User: The target is a diatom glutathione S-transferase: MTPLPKIKLTYFDIEGVAEAVRLALVLSNTPFEDDRVGFGDWGEMKPKTPYGCLPIMSVDDGPLRTQSMAMLRWVGSSCSETLYPRDKIFDIEEAIGLMEDLNKSWYPAFAIGMRPQNYGRPEGFGQTEEGKKIIKEMRETWFQNELPRFLTYIENKLEGNQWLAGGETPTIADCVAVPILRNFSRGHVDHVPATALDSHPKVVDYIKRFCAQPQLKGRYNNGIH

The starting binder is a nanobody: QVQLQESGGGLVQAGGSLRLSCAASGSYGTPDYYGWYRQAPGKQRELVAHSIIGGSPKYADSVKGRFTISRDNAKNTVYLQMNSLKPEDTAVYYCNAFFFLDPRRADSYWGQGTQVTVSS

Computed backbone of the complex, before any changes:
Amino acid sequence: MTPLPKIKLTYFDIEGVAEAVRLALVLSNTPFEDDRVGFGDWGEMKPKTPYGCLPIMSVDDGPLRTQSMAMLRWVGSSCSETLYPRDKIFDIEEAIGLMEDLNKSWYPAFAIGMRPQNYGRPEGFGQTEEGKKIIKEMRETWFQNELPRFLTYIENKLEGNQWLAGGETPTIADCVAVPILRNFSRGHVDHVPATALDSHPKVVDYIKRFCAQPQLKGRYNNGIH
Amino acid sequence: QVQLQESGGGLVQAGGSLRLSCAASGSYGTPDYYGWYRQAPGKQRELVAHSIIGGSPKYADSVKGRFTISRDNAKNTVYLQMNSLKPEDTAVYYCNAFFFLDPRRADSYWGQGTQVTVSS
């Protein structure tokens, strides 16, 4: 048998953009070092990274690789026959693109209070009463108008299918989608209720189905949370 | 560009209480993470407690049940309520604030520290 690659994945101790890569490694039964950088250790770590960024990945003690989506596609094609099969690339990449569109649509409402200067607002905007009101309106408007549209598109892809790219097993499309969607059911973002997905039960069932994969046992203590 | 200022340290008798504060100024907004660390003479700096947006606070085993981290995002301030203090809690306490610029990039800032001394 060909020796398994030695993989080290380095990110902060949160799901973030590394979770999709971790899920692909776990679902492919590929051992890896899940290297979690403490937030207080980042200052010392940052200059050791190629671009001052995480995640980074090394394979067989090789050069430090960057870009979580490149890591994900490499894992899917190199460590599994089912996570990124050639005959499903179009469906996989379309589903990933839909999830990227969702994130791009959401991010301003999520981040404007934390990073106001990126959105043309003055320093301290998120702490003012006016800023808090605008953040609330942006999040509630997006939640009422845009999230249901994306969830309907996702339900359409799930019509007659257990997974976003079809077929009998998950792909890297599902590794991208599930962490993103779970964030709307965890209740940890102001003005986004833990019931945000309840109007789309096929999406909720889909997330539960993914989290119930045998390789993920114990990873998400409250099912989809 | 972000400055952290700790306050509330001092000398206290064993069994007593102190409340540490750390105010962030010049910030980009609300930190994603606040951490309290401490360093006793001759020891490595260790995490005492942390608060992350969207998560439950975490505590070192040696302080669980005695220390409580809290934050006031309107004031960009984090607190550490320290109860039932012991001589082994004697250390310089440091505040750390961490900001994601985007999901891949972050900045981290440290305060100058505040001395806590617990006499027996």

Where do they meet?

Expert: The binder's CDR3 lies along target F12, F39, W42 and the loop carrying C53 and L54, while CDR1 reaches toward target R115 and E123. Numbering is sequential along each chain, not by antibody convention. All structures and binding effects here come from computation, not measurement.

User: Consider F100Q with S108T. Does it raise, lower or preserve binding?

Expert: It lowers predicted binding sharply. In CDR3, F100 packs against target F12, I14 and F39, and its backbone hydrogen-bonds to target R115. Q100 keeps none of this, although T108 settles against target W42. A polar amide probably suits that hydrophobic patch poorly, but the edits are not separated.

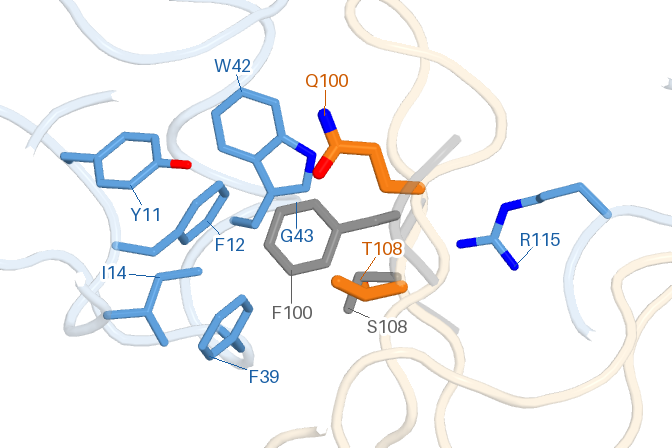
F100Q and S108T near target F12, I14, F39 and W42, with old side chains gray, new ones orange and target residues blue. Each close-up shows one of several predicted models, with close polar atoms joined by dashes; the text counts only contacts that most of the models share.

User: Does Y33F with P103V weaken or strengthen the association?

Expert: It is predicted to do neither. In CDR1, F33 rests on target F39 as the tyrosine does, so the hydroxyl seems dispensable. V103 trades proline's contacts with target Y11 and V17 for packing on target Y107. The starting design remains the running best.

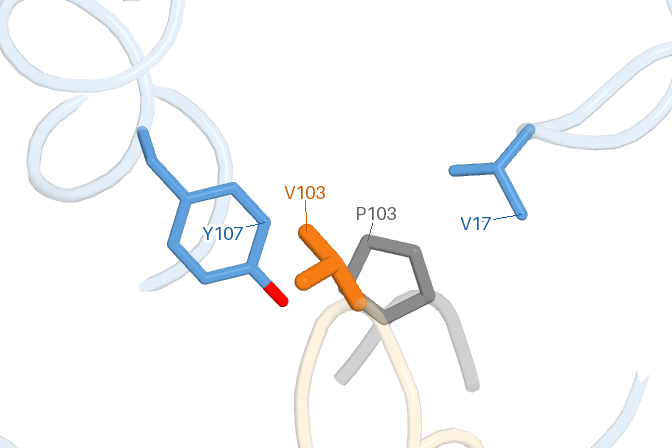
P103V with target V17 and Y107.

User: What happens when the binder carries Y28K, F100Y, R105H and S108N?

Expert: Predicted binding deteriorates. Y100 keeps target F12 and R115 but loses I14 and F39, and H105 gives up arginine's packing on target C53. K28 stays peripheral, while N108 gains a hydrogen bond to the backbone of target F39. The lost packing may outweigh that gain.

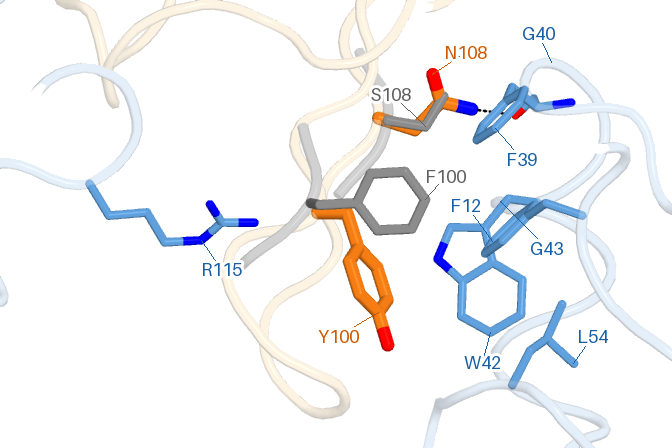
F100Y and S108N near target F12, F39 and R115.

User: Where does Y28S with G29L land relative to the running best?

Expert: On par in the predictions, so it is not kept. Both original CDR1 residues only graze the target. S28 now lies against target E123 and L29 brushes M114 and R115, while binder F99 leaves target R115.

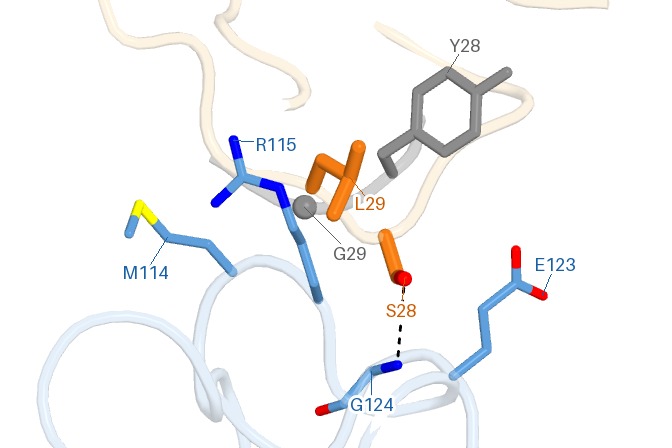
Y28S and G29L near target M114, R115 and E123, with the old binder laid onto the new pose.

User: Compare Y28S alone with the running best: which binds more tightly?

Expert: The running best is expected to. S28 packs on target P116, but binder F99 again leaves target R115, and binder D107 loses its salt bridge with target K46. The comparison suggests that G29L offsets a cost of Y28S.

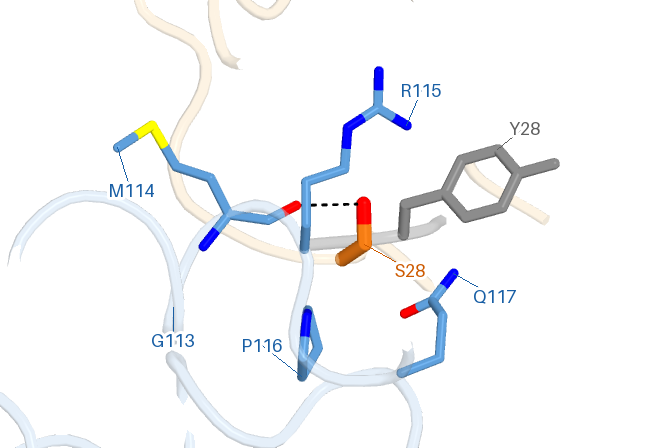
Y28S near target M114, R115, P116 and Q117.

User: Consider R104S with S108N. Does it raise, lower or preserve binding?

Expert: It raises predicted binding, and this becomes the running best. S104 keeps arginine's packing on target C53 and its backbone pairing with target L54, and adds a side-chain hydrogen bond to the L54 backbone. N108 again bonds to the backbone of target F39, which serine only skims. Short polar groups seem well matched to these backbone sites, though neither edit is tested alone.

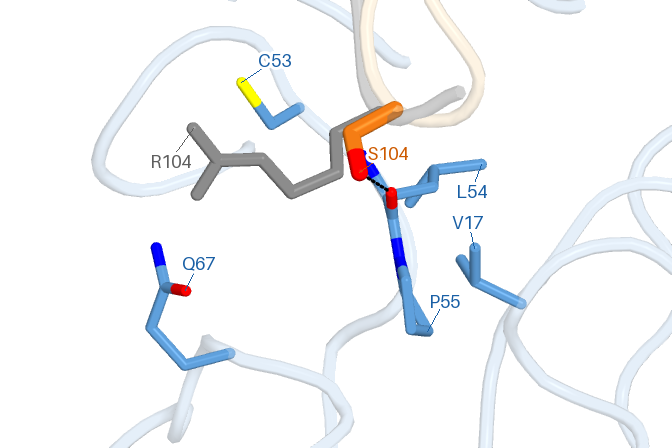
R104S near target C53, L54 and P55.

User: Does G54Y weaken or strengthen the association?

Expert: It is predicted to weaken it greatly, leaving no reliable docking arrangement. G54, in CDR2, makes only glancing contact with target H188. There may be no room for a ring, or the loop may need glycine's flexibility.

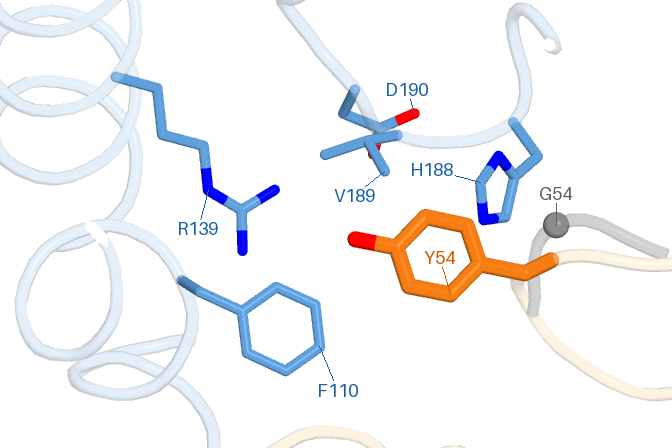
G54Y near target H188, V189 and D190, with the variant laid onto the earlier design's pose.

User: What happens with G29F and F98K?

Expert: Predicted binding deteriorates severely, and the binder cannot be placed with confidence. In CDR3, F98 nestles against target F12, F39 and W42, an aromatic cluster that would poorly accommodate lysine's charge. F29 also adds bulk where glycine brushes target G113 and Q127, so either edit could be responsible.

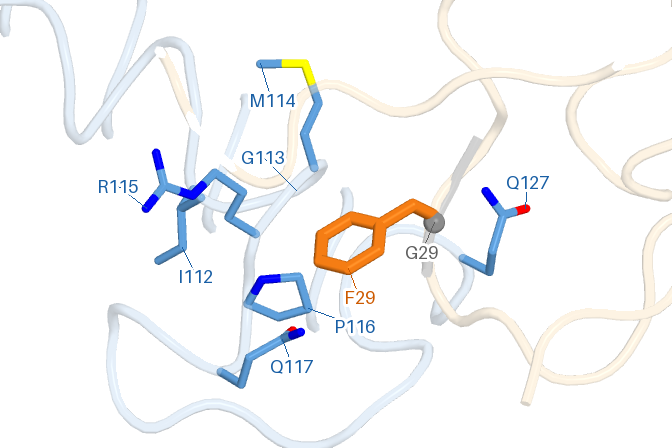
G29F near target G113, M114 and Q127, with the variant laid onto the earlier design's pose.

User: Where does the variant with F98P, L101F, D102N and S104G land?

Expert: Far below the running best in the predictions, with no dependable pose. P98 removes the ring from the aromatic cluster, and G104 removes the hydroxyl that bonds to target L54. L101 and D102 have only faint contact with target Y107 to lose. Blame cannot be assigned among these CDR3 edits.

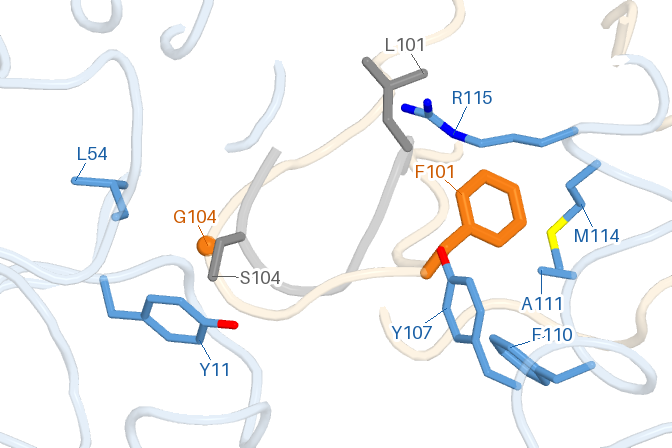
S104G and L101F near target L54, Y107 and R115.

User: Which binds more tightly, the running best or the variant with G29S, T30V, N96G and D102N?

Expert: The running best is predicted to. S29 gains a hydrogen bond to the backbone of target M114, but V30, lacking threonine's hydroxyl, exchanges a hydrogen bond with target Q127 for packing. G96 loses light contact with target F39 and G40, and N102 stays marginal. The lost bond or a looser CDR3 base might explain the drop.

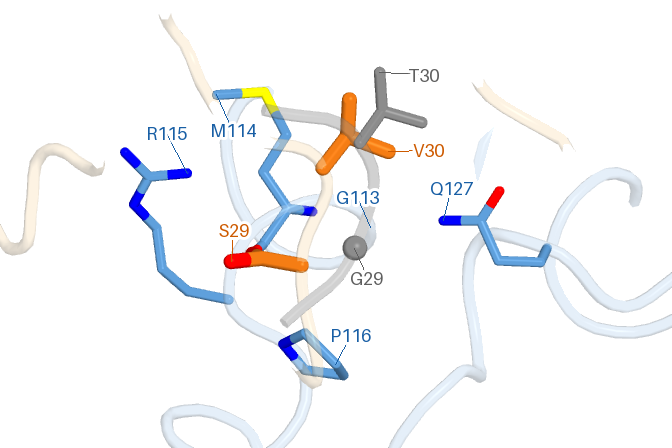
G29S and T30V near target M114 and Q127.

User: Consider I52T. Does it raise, lower or preserve binding?

Expert: It lowers predicted binding steeply. I52, in CDR2, packs against target F39, whereas the smaller, more polar threonine merely brushes target D13 and I14. The binder shifts: its F98 loses target F12 and W42, and its F100 loses F12. Isoleucine apparently helps hold those rings in position.

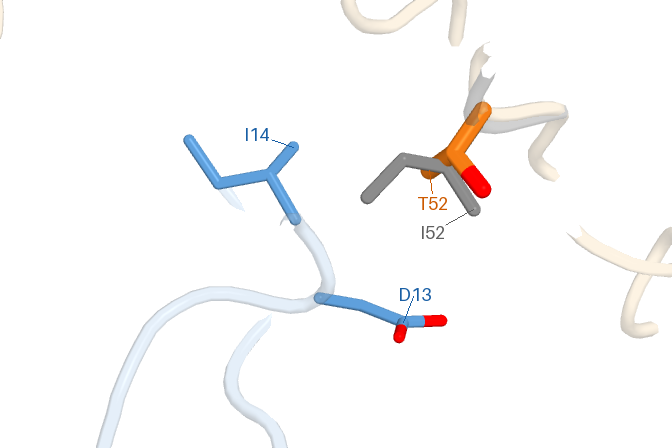
I52T near target D13 and I14, with the old binder laid onto the new pose.

User: Does D102T weaken or strengthen the association?

Expert: It strengthens it in the predictions and is carried forward. D102 only grazes target Y107, and T102 has no lasting contact, so contacts do not explain the gain. Shedding a charge or altering CDR3's shape may help.

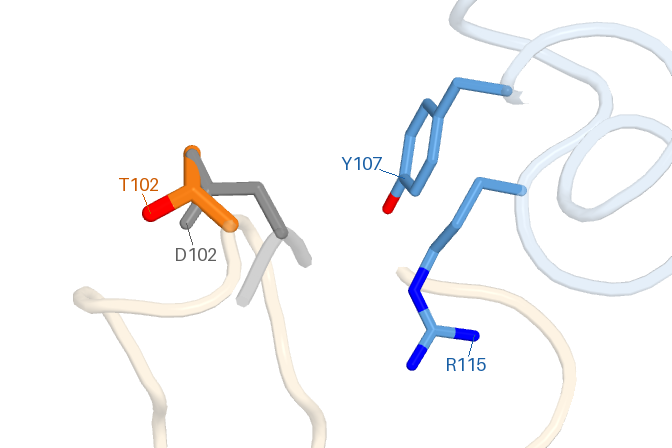
D102T with target Y107 and R115.

User: What happens when the binder carries P103G?

Expert: Predicted binding deteriorates. Proline's packing on target V17 and backbone hydrogen bond to target Y11 disappear. Binder S104 also loses target L54, and binder R105 loses target C53. Since valine is tolerated here alongside Y33F, the likely problem is glycine's flexibility and missing side chain.

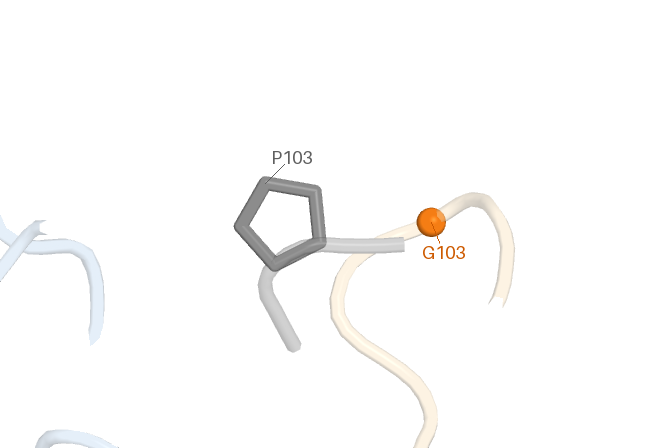
P103G, with the old binder laid onto the new pose and no target residue close enough to draw.

User: Where does the variant with Y28G, G29S, G55R and A106G land?

Expert: Above the running best in the predictions, and it takes over. Both CDR1 positions go from light contact to hydrogen bonding: G28 pairs with the backbone of target G124, and S29 bonds to that of target M114. G106 keeps the backbone bond to target W42 but loses the one to K46. R55, previously a glycine without steady contact, sits near the like charge of target R186. The CDR1 bonds plausibly outweigh these costs, but no edit is isolated.

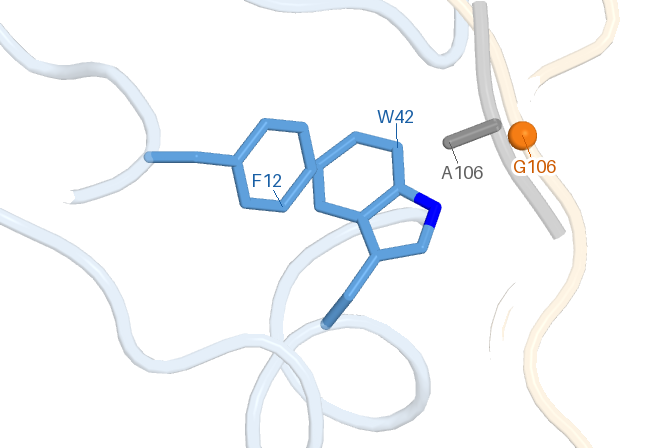
A106G with target F12 and W42.

User: Which binds more tightly, the running best or F98V with S104V?

Expert: The running best, by a wide predicted margin; the variant has no trustworthy pose. V98 is probably too short to span target F12, F39 and W42, and V104 cannot make serine's side-chain bond to target L54. Either loss could matter.

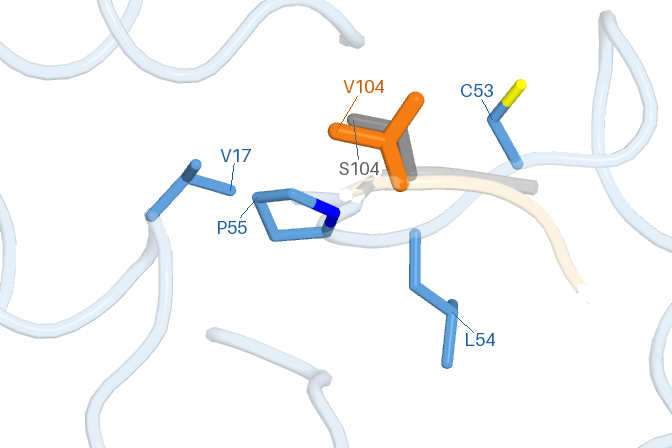
S104V near target V17, C53, L54 and P55.

User: Which design is best overall?

Expert: The one carrying Y28G, G29S, G55R, D102T, R104S, A106G and S108N: QVQLQESGGGLVQAGGSLRLSCAASGSGSTPDYYGWYRQAPGKQRELVAHSIIGRSPKYADSVKGRFTISRDNAKNTVYLQMNSLKPEDTAVYYCNAFFFLTPSRGDNYWGQGTQVTVSS

Its modelled interface is confident, and it is predicted to bind far better than the start.

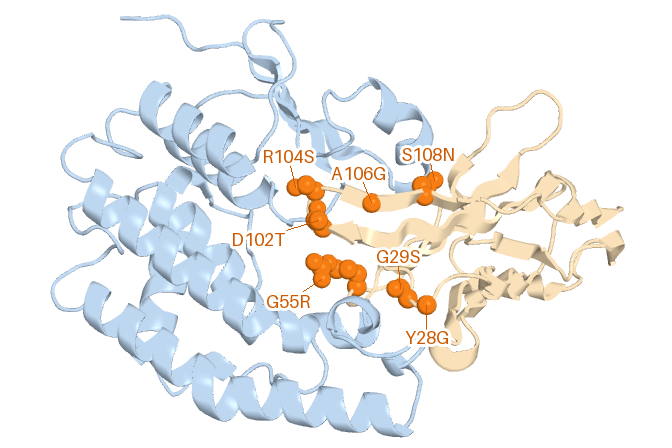
The final complex, with the target pale blue, the binder pale orange and side chains that differ from the start as orange spheres.

User: What does this target want from a binder?

Expert: The predictions favor a hydrophobic core over target F12, I14, F39 and W42, made of binder F98, F100, I52 and an aromatic ring at 33. Support for I52 is the most direct, since 98 and 100 change only alongside other edits.

Around that core, they favor small residues that hydrogen-bond to the target's backbone: binder S104 to L54, N108 to F39, S29 to M114 and G28 to G124. They also prefer threonine to aspartate at binder 102. The best design retains binder T30's bond to target Q127, R105 against target C53, and salt bridges from binder D32 and D107 to target R115 and K46.

They disfavor polar or shortened replacements in the core, tyrosine at binder 54 and glycine at 103. Variants with glycine or valine at 104 also fare badly, though both lose F98 too.